# Mutating a minibinder against a cysteine hydrolase

A tyrosine marks this site on a cysteine hydrolase from Candidatus Methanofastidiosa, offering both an aromatic ring to rest against and a backbone to hydrogen-bond with. The starting design, a 90-residue minibinder, lays its first helix past this tyrosine and its second over nearby leucines. All structures and binding effects here are computed predictions, and none has been measured.

Target sequence: MERYTLLIINMLNDFVYGKSKYEYARGIIGPIGEISNFFREHKFPIIYLCDAHLKNNDREIKILGEHAIDGTEGARIIDDIVPREGDYVIKKRKYSGFYGTELDELLREMEMKNLVFSGLLTSLSIRHTVADAYYRNYNCIILTNACCDVKNDLHLKSVLYIRDYYGANAVSTMNFPRLYVDREGI

Starting binder: SPKIKLSKEQKESIEHAVANLEHLLKDFASEDDDPDIADIIEDMAKDLADMLMSSDMPNLDELLGKILKALEKGFPKVAKKYKKFVEENR

Predicted structure:
Amino acid sequence: MERYTLLIINMLNDFVYGKSKYEYARGIIGPIGEISNFFREHKFPIIYLCDAHLKNNDREIKILGEHAIDGTEGARIIDDIVPREGDYVIKKRKYSGFYGTELDELLREMEMKNLVFSGLLTSLSIRHTVADAYYRNYNCIILTNACCDVKNDLHLKSVLYIRDYYGANAVSTMNFPRLYVDREGI
Amino acid sequence: SPKIKLSKEQKESIEHAVANLEHLLKDFASEDDDPDIADIIEDMAKDLADMLMSSDMPNLDELLGKILKALEKGFPKVAKKYKKFVEENR
């Protein structure tokens, strides 16, 4: 049977509940919780990818304003979907979860080939992480209802872009188990 | 299948998911002839409806109706498939 790794990207206090929160972020919490439970039941790995910026150094801070500063409450994963024993947490300072991190090494050690994407933002950290996964020959699946962006048009256009140019499959959290793991008809 | 009991926070998140879908449908209301967009919309709408019907969500009929009304305005072909899905799975 194929094994899958869930990536939960940037579900952090600053982005979900802070003053600069994204409008659509609360609506993906439930779907992420649902798919996380499914992954744990099947003993599939879960990796949280979290912005952890250096306040006075990171170029992203100049471009997007202060967010997710390492060591602050804003950079903590939201309480709704806290990591559990056996889950992994990887800090990142660029859009891609692969850039300058231990992600690729960890995935190779676990012999994982299939990555399932959730979190925010579809056009930024998700898209760039998918691009790096593509260059490394990972198969990518994007959970359409468990990702969000600052605008819905950015979200859907980014989903289509990732599908069309990186060969990712786009599926909902309810359909992922059925189509990829259990392969049962409704 | 037995109904999934939801916490207060989970119920609030599901209500946000319904609102997100309503906003998305308004933003793409004239794109219903794009089969790629329509397929994604159909999948998201049926998924959310199934989550609603599988849980102890209060105001179930109201939330299912909000999704249907938004689909009828923007994606009438998807609305027909959604309505059939809900009727068959109630």

Each design is built from and compared with the baseline, the best design so far. Mutations always belong to the binder.

## 1. D27G and D47E

Binder Asp27, in helix 1, hydrogen-bonds to target Asn152, while Asp47, in helix 2, rests on target Ser172. Changing them to glycine and glutamate is predicted to weaken binding. No reliable pose emerges. Glycine may loosen the helix, or the longer glutamate may fit poorly.

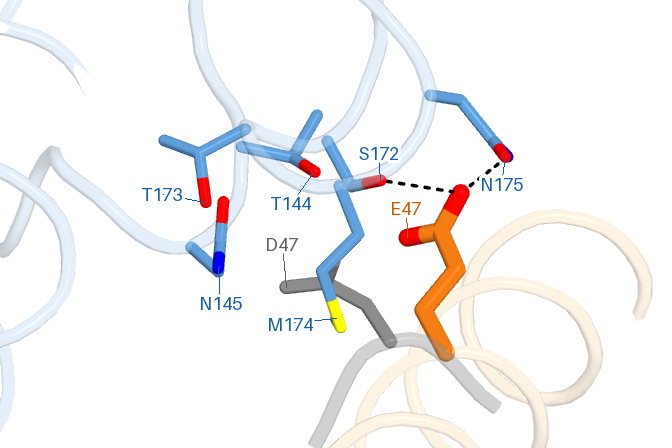
D47E near target Asn145, Ser172 and Met174, with the old side chain gray, the new one orange and target residues blue. In every panel, a dashed line is a polar contact in that particular model; the text follows the consensus of the predictions, so the two can differ.

## 2. H16Q and D47L

Glutamine replaces helix 1's His16, which lies against target Arg26, and leucine replaces Asp47 beside target Ser172. The pair is predicted to weaken binding. The binder's placement is uncertain, so losing the ring and losing the carboxylate both remain possible causes.

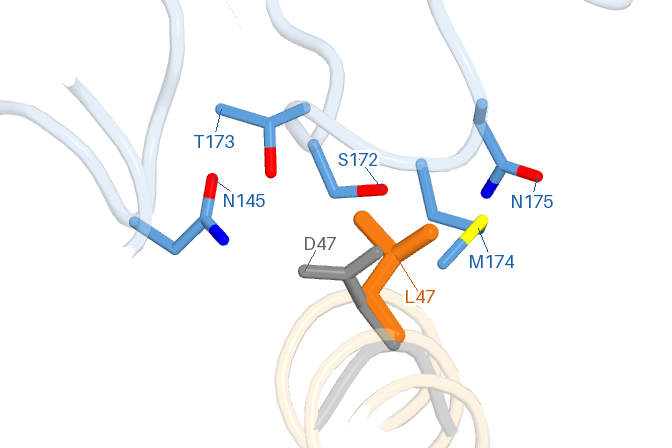
D47L laid onto the baseline pose, near target Asn145, Ser172 and Met174.

## 3. I40V and M44R

In helix 2, Ile40 touches target Leu156 and Leu160, and Met44 touches target Thr144. Substituting valine and arginine weakens predicted binding. The new contacts cannot be trusted, but valine may cover the leucines less well, and arginine's charge may be costly to bury.

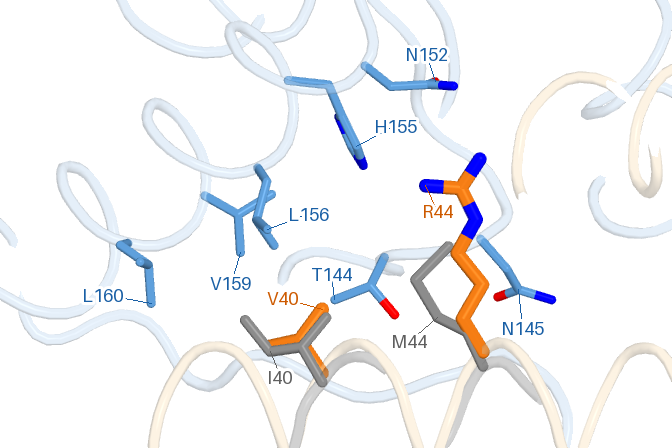
I40V and M44R with target Thr144, Asn145, Leu156 and Leu160.

## 4. H23M and D47L

This design puts methionine in place of helix 1's His23, a neighbour of target Tyr24, and leucine in place of Asp47 at target Ser172. Binding is predicted to weaken. Without a dependable pose, the loss of histidine's ring cannot be weighed against the leucine's effect.

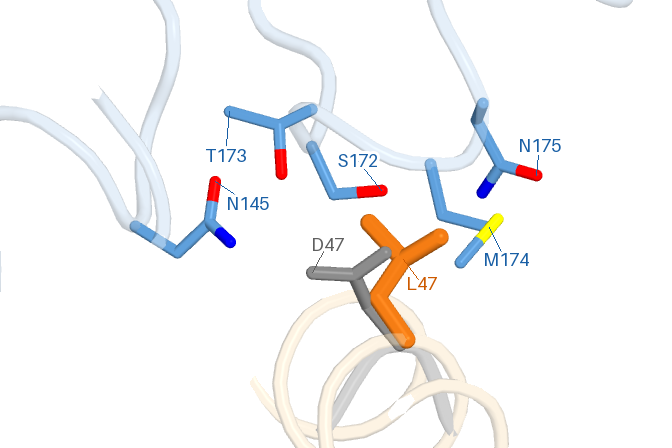
D47L superimposed on the baseline, beside target Ser172, Thr173 and Met174.

## 5. F28W and D47L

Binder Phe28 reaches from a loop to target Asn152, Asp153 and Leu156. It grows to tryptophan, while Asp47, on target Ser172, becomes leucine. The prediction is weaker binding, with no clear docking arrangement. The larger ring may crowd its neighbours, though D47L could account for the loss.

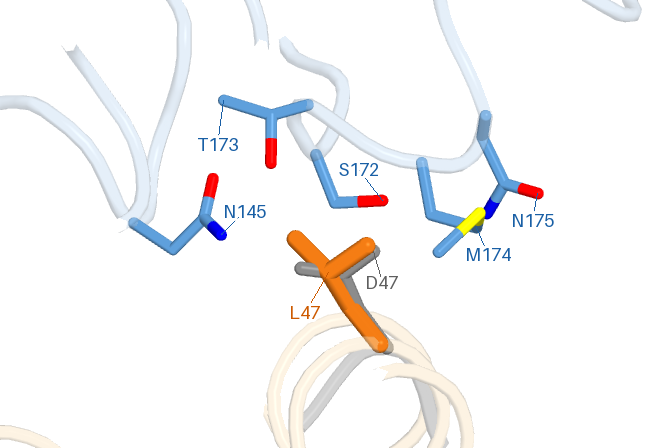
D47L placed on the baseline pose, among target Asn145, Ser172 and Asn175.

## 6. I40R and M44R

Arginines replace both Ile40, over target Leu156 and Leu160, and Met44, by target Thr144. Together they are predicted to weaken binding. The complex is not reliably modelled, but positive charges a helical turn apart probably suit this leucine surface poorly.

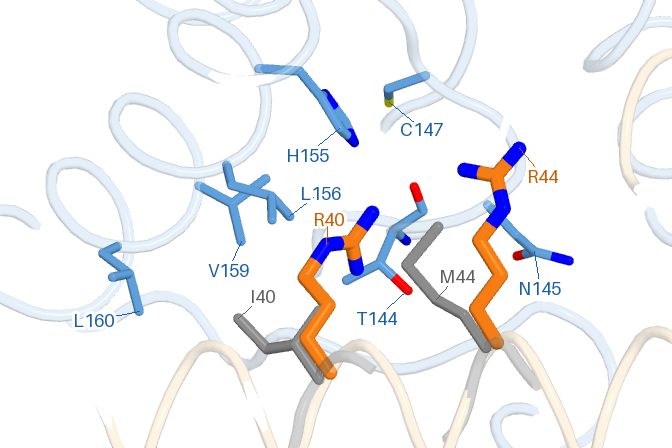
I40R and M44R overlaid on the baseline, with target Thr144, Leu156 and Leu160.

## 7. N20G and D27S

Helix 1's Asn20 leans on target Tyr24 and hydrogen-bonds to its backbone, while Asp27 bonds to target Asn152. Shrinking them to glycine and serine leaves predicted binding about the same, and the baseline stays.

Gly20 has no stable contact, but Ser27 keeps the bond to Asn152. The pose shifts, and binder Asp34 and Asp43 gain salt bridges to target Lys157 and Arg163, respectively. These may offset the loss at Tyr24.

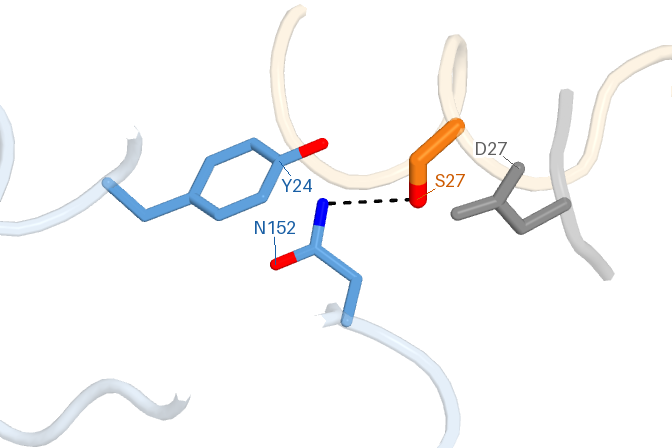
D27S with target Tyr24 and Asn152.

## 8. N20Y and D47M

Tyrosine takes over from Asn20, the partner of target Tyr24's backbone, and methionine from Asp47 beside target Ser172. These mutations are predicted to weaken binding. The pose is unresolved, and either larger side chain could be hard to accommodate.

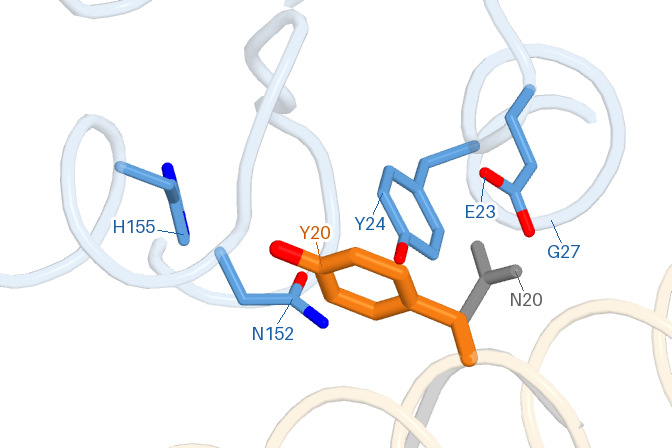
N20Y laid onto the baseline pose, near target Glu23, Tyr24 and Asn152.

## 9. I40D and P58E

Aspartate replaces Ile40 against target Leu156 and Leu160, and glutamate replaces Pro58, a binder loop residue with no lasting target contact. Predicted binding weakens, and no trustworthy pose results. A charge facing leucines is a plausible cause, although losing the proline could also alter the loop.

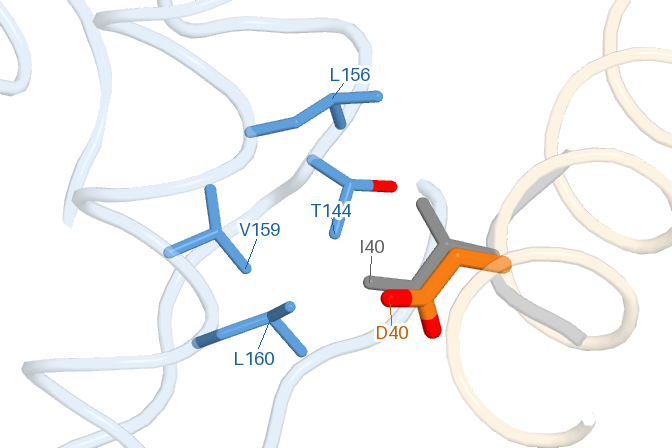
I40D superimposed on the baseline, with target Leu156, Val159 and Leu160.

## 10. F28Y and D47L

F28Y adds a hydroxyl to the ring touching target Asn152, Asp153 and Leu156, and D47L removes the acid at target Ser172. The combination is predicted to weaken binding, leaving the pose uncertain. Every design with D47L has fared worse, which casts suspicion on that leucine without isolating it.

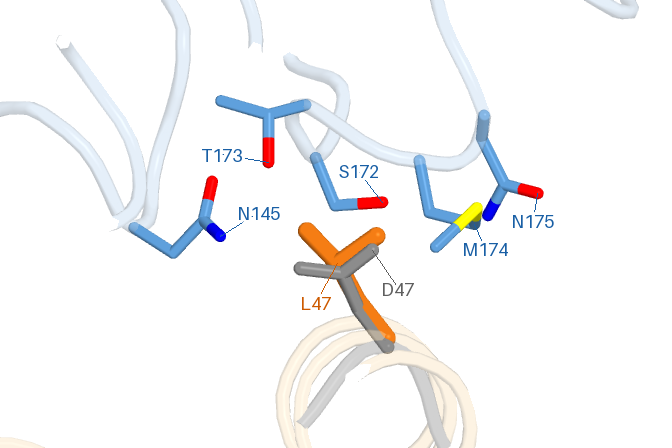
D47L overlaid on the baseline, near target Asn145, Ser172 and Thr173.

## 11. E9R and S13N

In helix 1, Glu9 makes no persistent target contact, and Ser13 hydrogen-bonds to the backbone of target Arg26 and Gly30. Replacing them with arginine and asparagine is predicted to strengthen binding greatly, and this design becomes the baseline.

Arg9 forms a salt bridge with target Asp80 and lies against target Tyr17, hydrogen-bonding to it. Asn13 bonds to target Arg26 and Asp80 and touches Ile29. Elsewhere, binder Glu12 gains a salt bridge to target Arg26, binder Asp47 bonds to the backbone of target Thr173, and binder Phe85 meets target Met174. The polar network around Asp80 probably anchors helix 1, though neither mutation can take the credit alone.

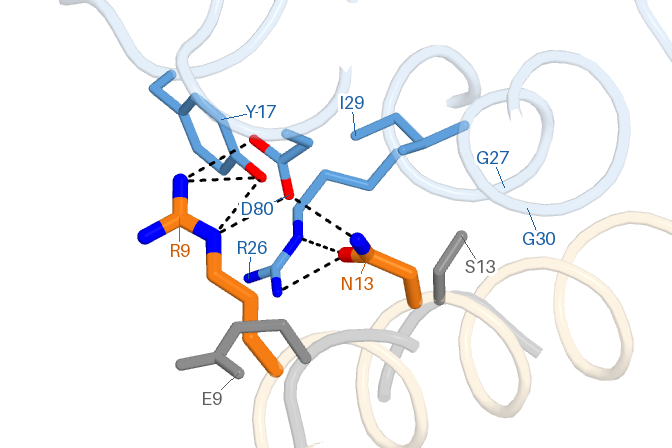
E9R and S13N with target Tyr17, Arg26, Ile29 and Asp80.

## 12. H16Y and N20I

Binder His16, on target Arg26, becomes tyrosine, and Asn20, bonded to the backbone of target Tyr24, becomes isoleucine. Binding is predicted to weaken sharply, and the binder has no reliable placement. Isoleucine's side chain cannot form that hydrogen bond. Since glycine is tolerated here in design 7, however, branched bulk may matter more than the missing bond.

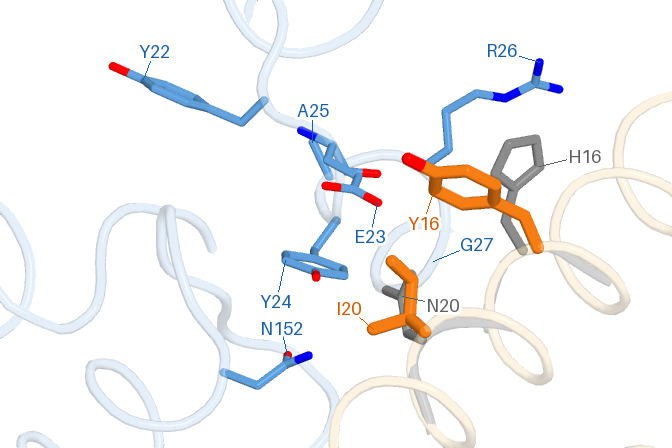
H16Y and N20I laid onto the baseline pose, with target Tyr24, Arg26 and Gly27.

## 13. H16Y and D50N

Tyrosine replaces His16 at target Arg26, now alongside asparagine in place of helix 2's Asp50, which touches target Met174. This pair is predicted to strengthen binding and is carried forward.

Both residues keep their partners, so the contacts do not explain the gain. A broader ring may support arginine better, and a neutral amide may suit methionine better than a charge does. The result also points to N20I as the likelier problem in design 12.

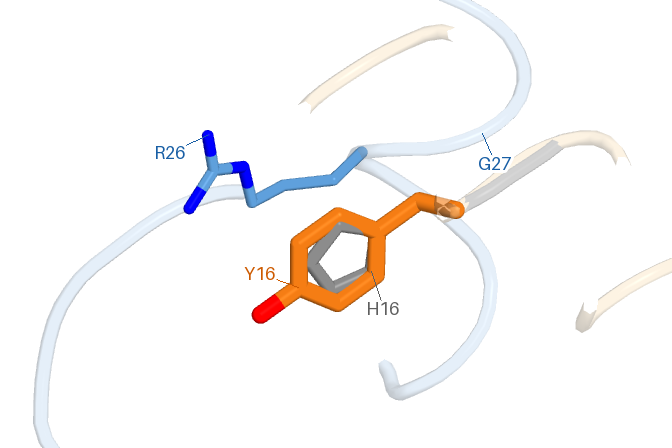
H16Y beside target Arg26 and Gly27.

## 14. E12D and I37F

E12D shortens the helix 1 acid paired with target Arg26, and I37F enlarges a helix 2 residue on target Leu156 and Leu160. Predicted binding weakens, so neither is kept.

Asp12 only grazes Arg26, while Phe37 still meets both leucines. Binder Arg9 is no longer near the like charge of Arg26, but that relief appears insufficient. The lost salt bridge is the clearest candidate for the decline.

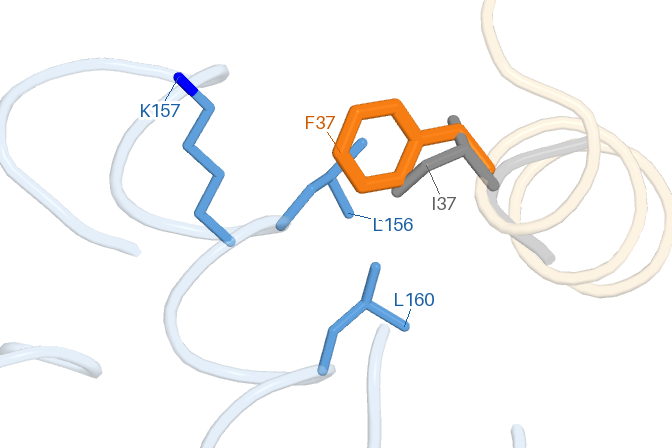
I37F with target Leu156, Lys157 and Leu160.

## 15. D36E and I37L

In helix 2, Asp36 forms a salt bridge with target Arg163, and Ile37 spans target Leu156 and Leu160. Swapping in glutamate and leucine is predicted to weaken binding, and the baseline holds.

Glu36 keeps the bridge but approaches the negative charge of target Asp164, and Leu37 loses Leu160. Repulsion and thinner packing may outweigh a new contact between binder Asp43 and target Asn175.

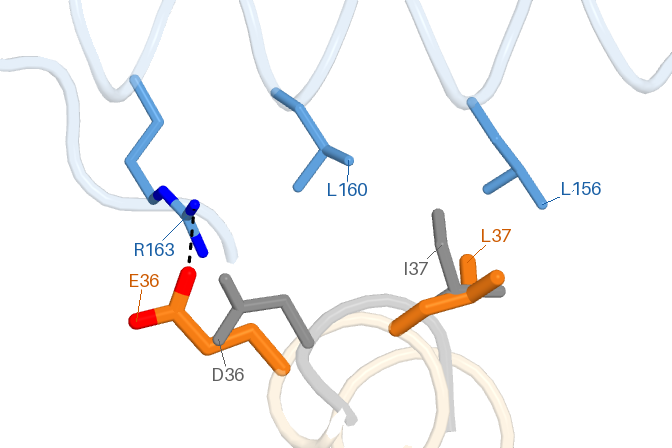
D36E and I37L with target Leu156, Leu160 and Arg163.

## 16. M44Q and D47A

Binder Met44 now rests on target Asn145. Binder Asp47 hydrogen-bonds to target Asn145, Ser172, Thr173 and the Met174 backbone, and lies near the like charge of Glu34. Changing them to glutamine and alanine is predicted to strengthen binding, and both mutations are kept.

Gln44 stays against Asn145 and hydrogen-bonds to the side chain and backbone of target Thr144. Ala47 only brushes the target, and binder Asp43 gains contact with target Asn175. The new bonds and reduced repulsion may together more than repay the loss of aspartate's network.

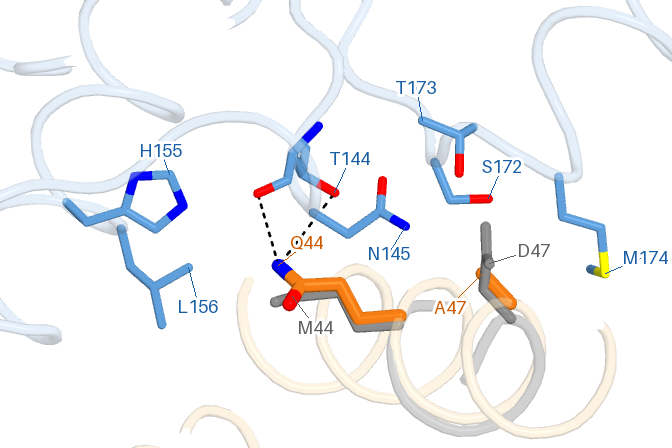
M44Q and D47A with target Thr144, Asn145, Ser172 and Met174.

## The resulting binder

Design 16 is the best overall, with far stronger predicted binding than the start. It carries E9R, S13N, H16Y, M44Q, D47A and D50N.

Final sequence: SPKIKLSKRQKENIEYAVANLEHLLKDFASEDDDPDIADIIEDQAKALANMLMSSDMPNLDELLGKILKALEKGFPKVAKKYKKFVEENR

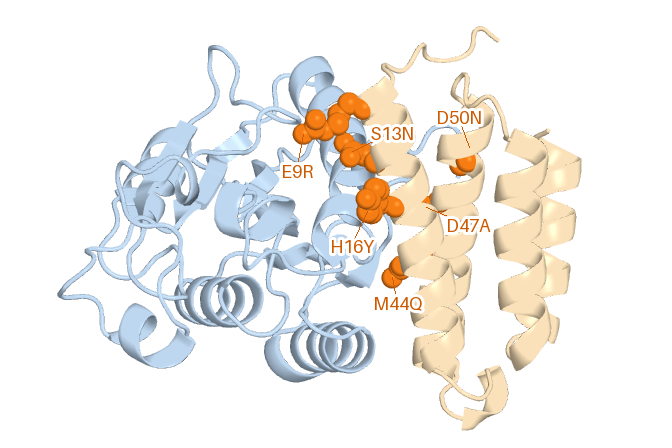
The whole final complex, with the target pale blue, the binder pale orange and side chains that differ from the start as orange spheres.

## What this target wants from a binder

Along helix 1, the predictions favor polar side chains with enough reach: Arg9 and Asn13 at target Asp80, and Glu12 at target Arg26, which also meets the binder's aromatic Tyr16. Binder Asn20 and His23 hold target Tyr24, and position 27 supplies a hydrogen bond to target Asn152.

Over target Leu156 and Leu160, they favor the hydrophobic Phe28, Ile37 and Ile40, with Asp36 pairing with target Arg163 nearby. Farther along helix 2, the preferred combination has hydrogen-bonding Asp43 and Gln44, a small Ala47, and a neutral Asn50 by target Met174.

The predictions disfavor designs with bulk at binder positions 20 or 47, charge at 40, arginine at 44, a shorter acid at 12 or a longer one at 36. Because the mutations come in pairs, each single-position preference remains an inference.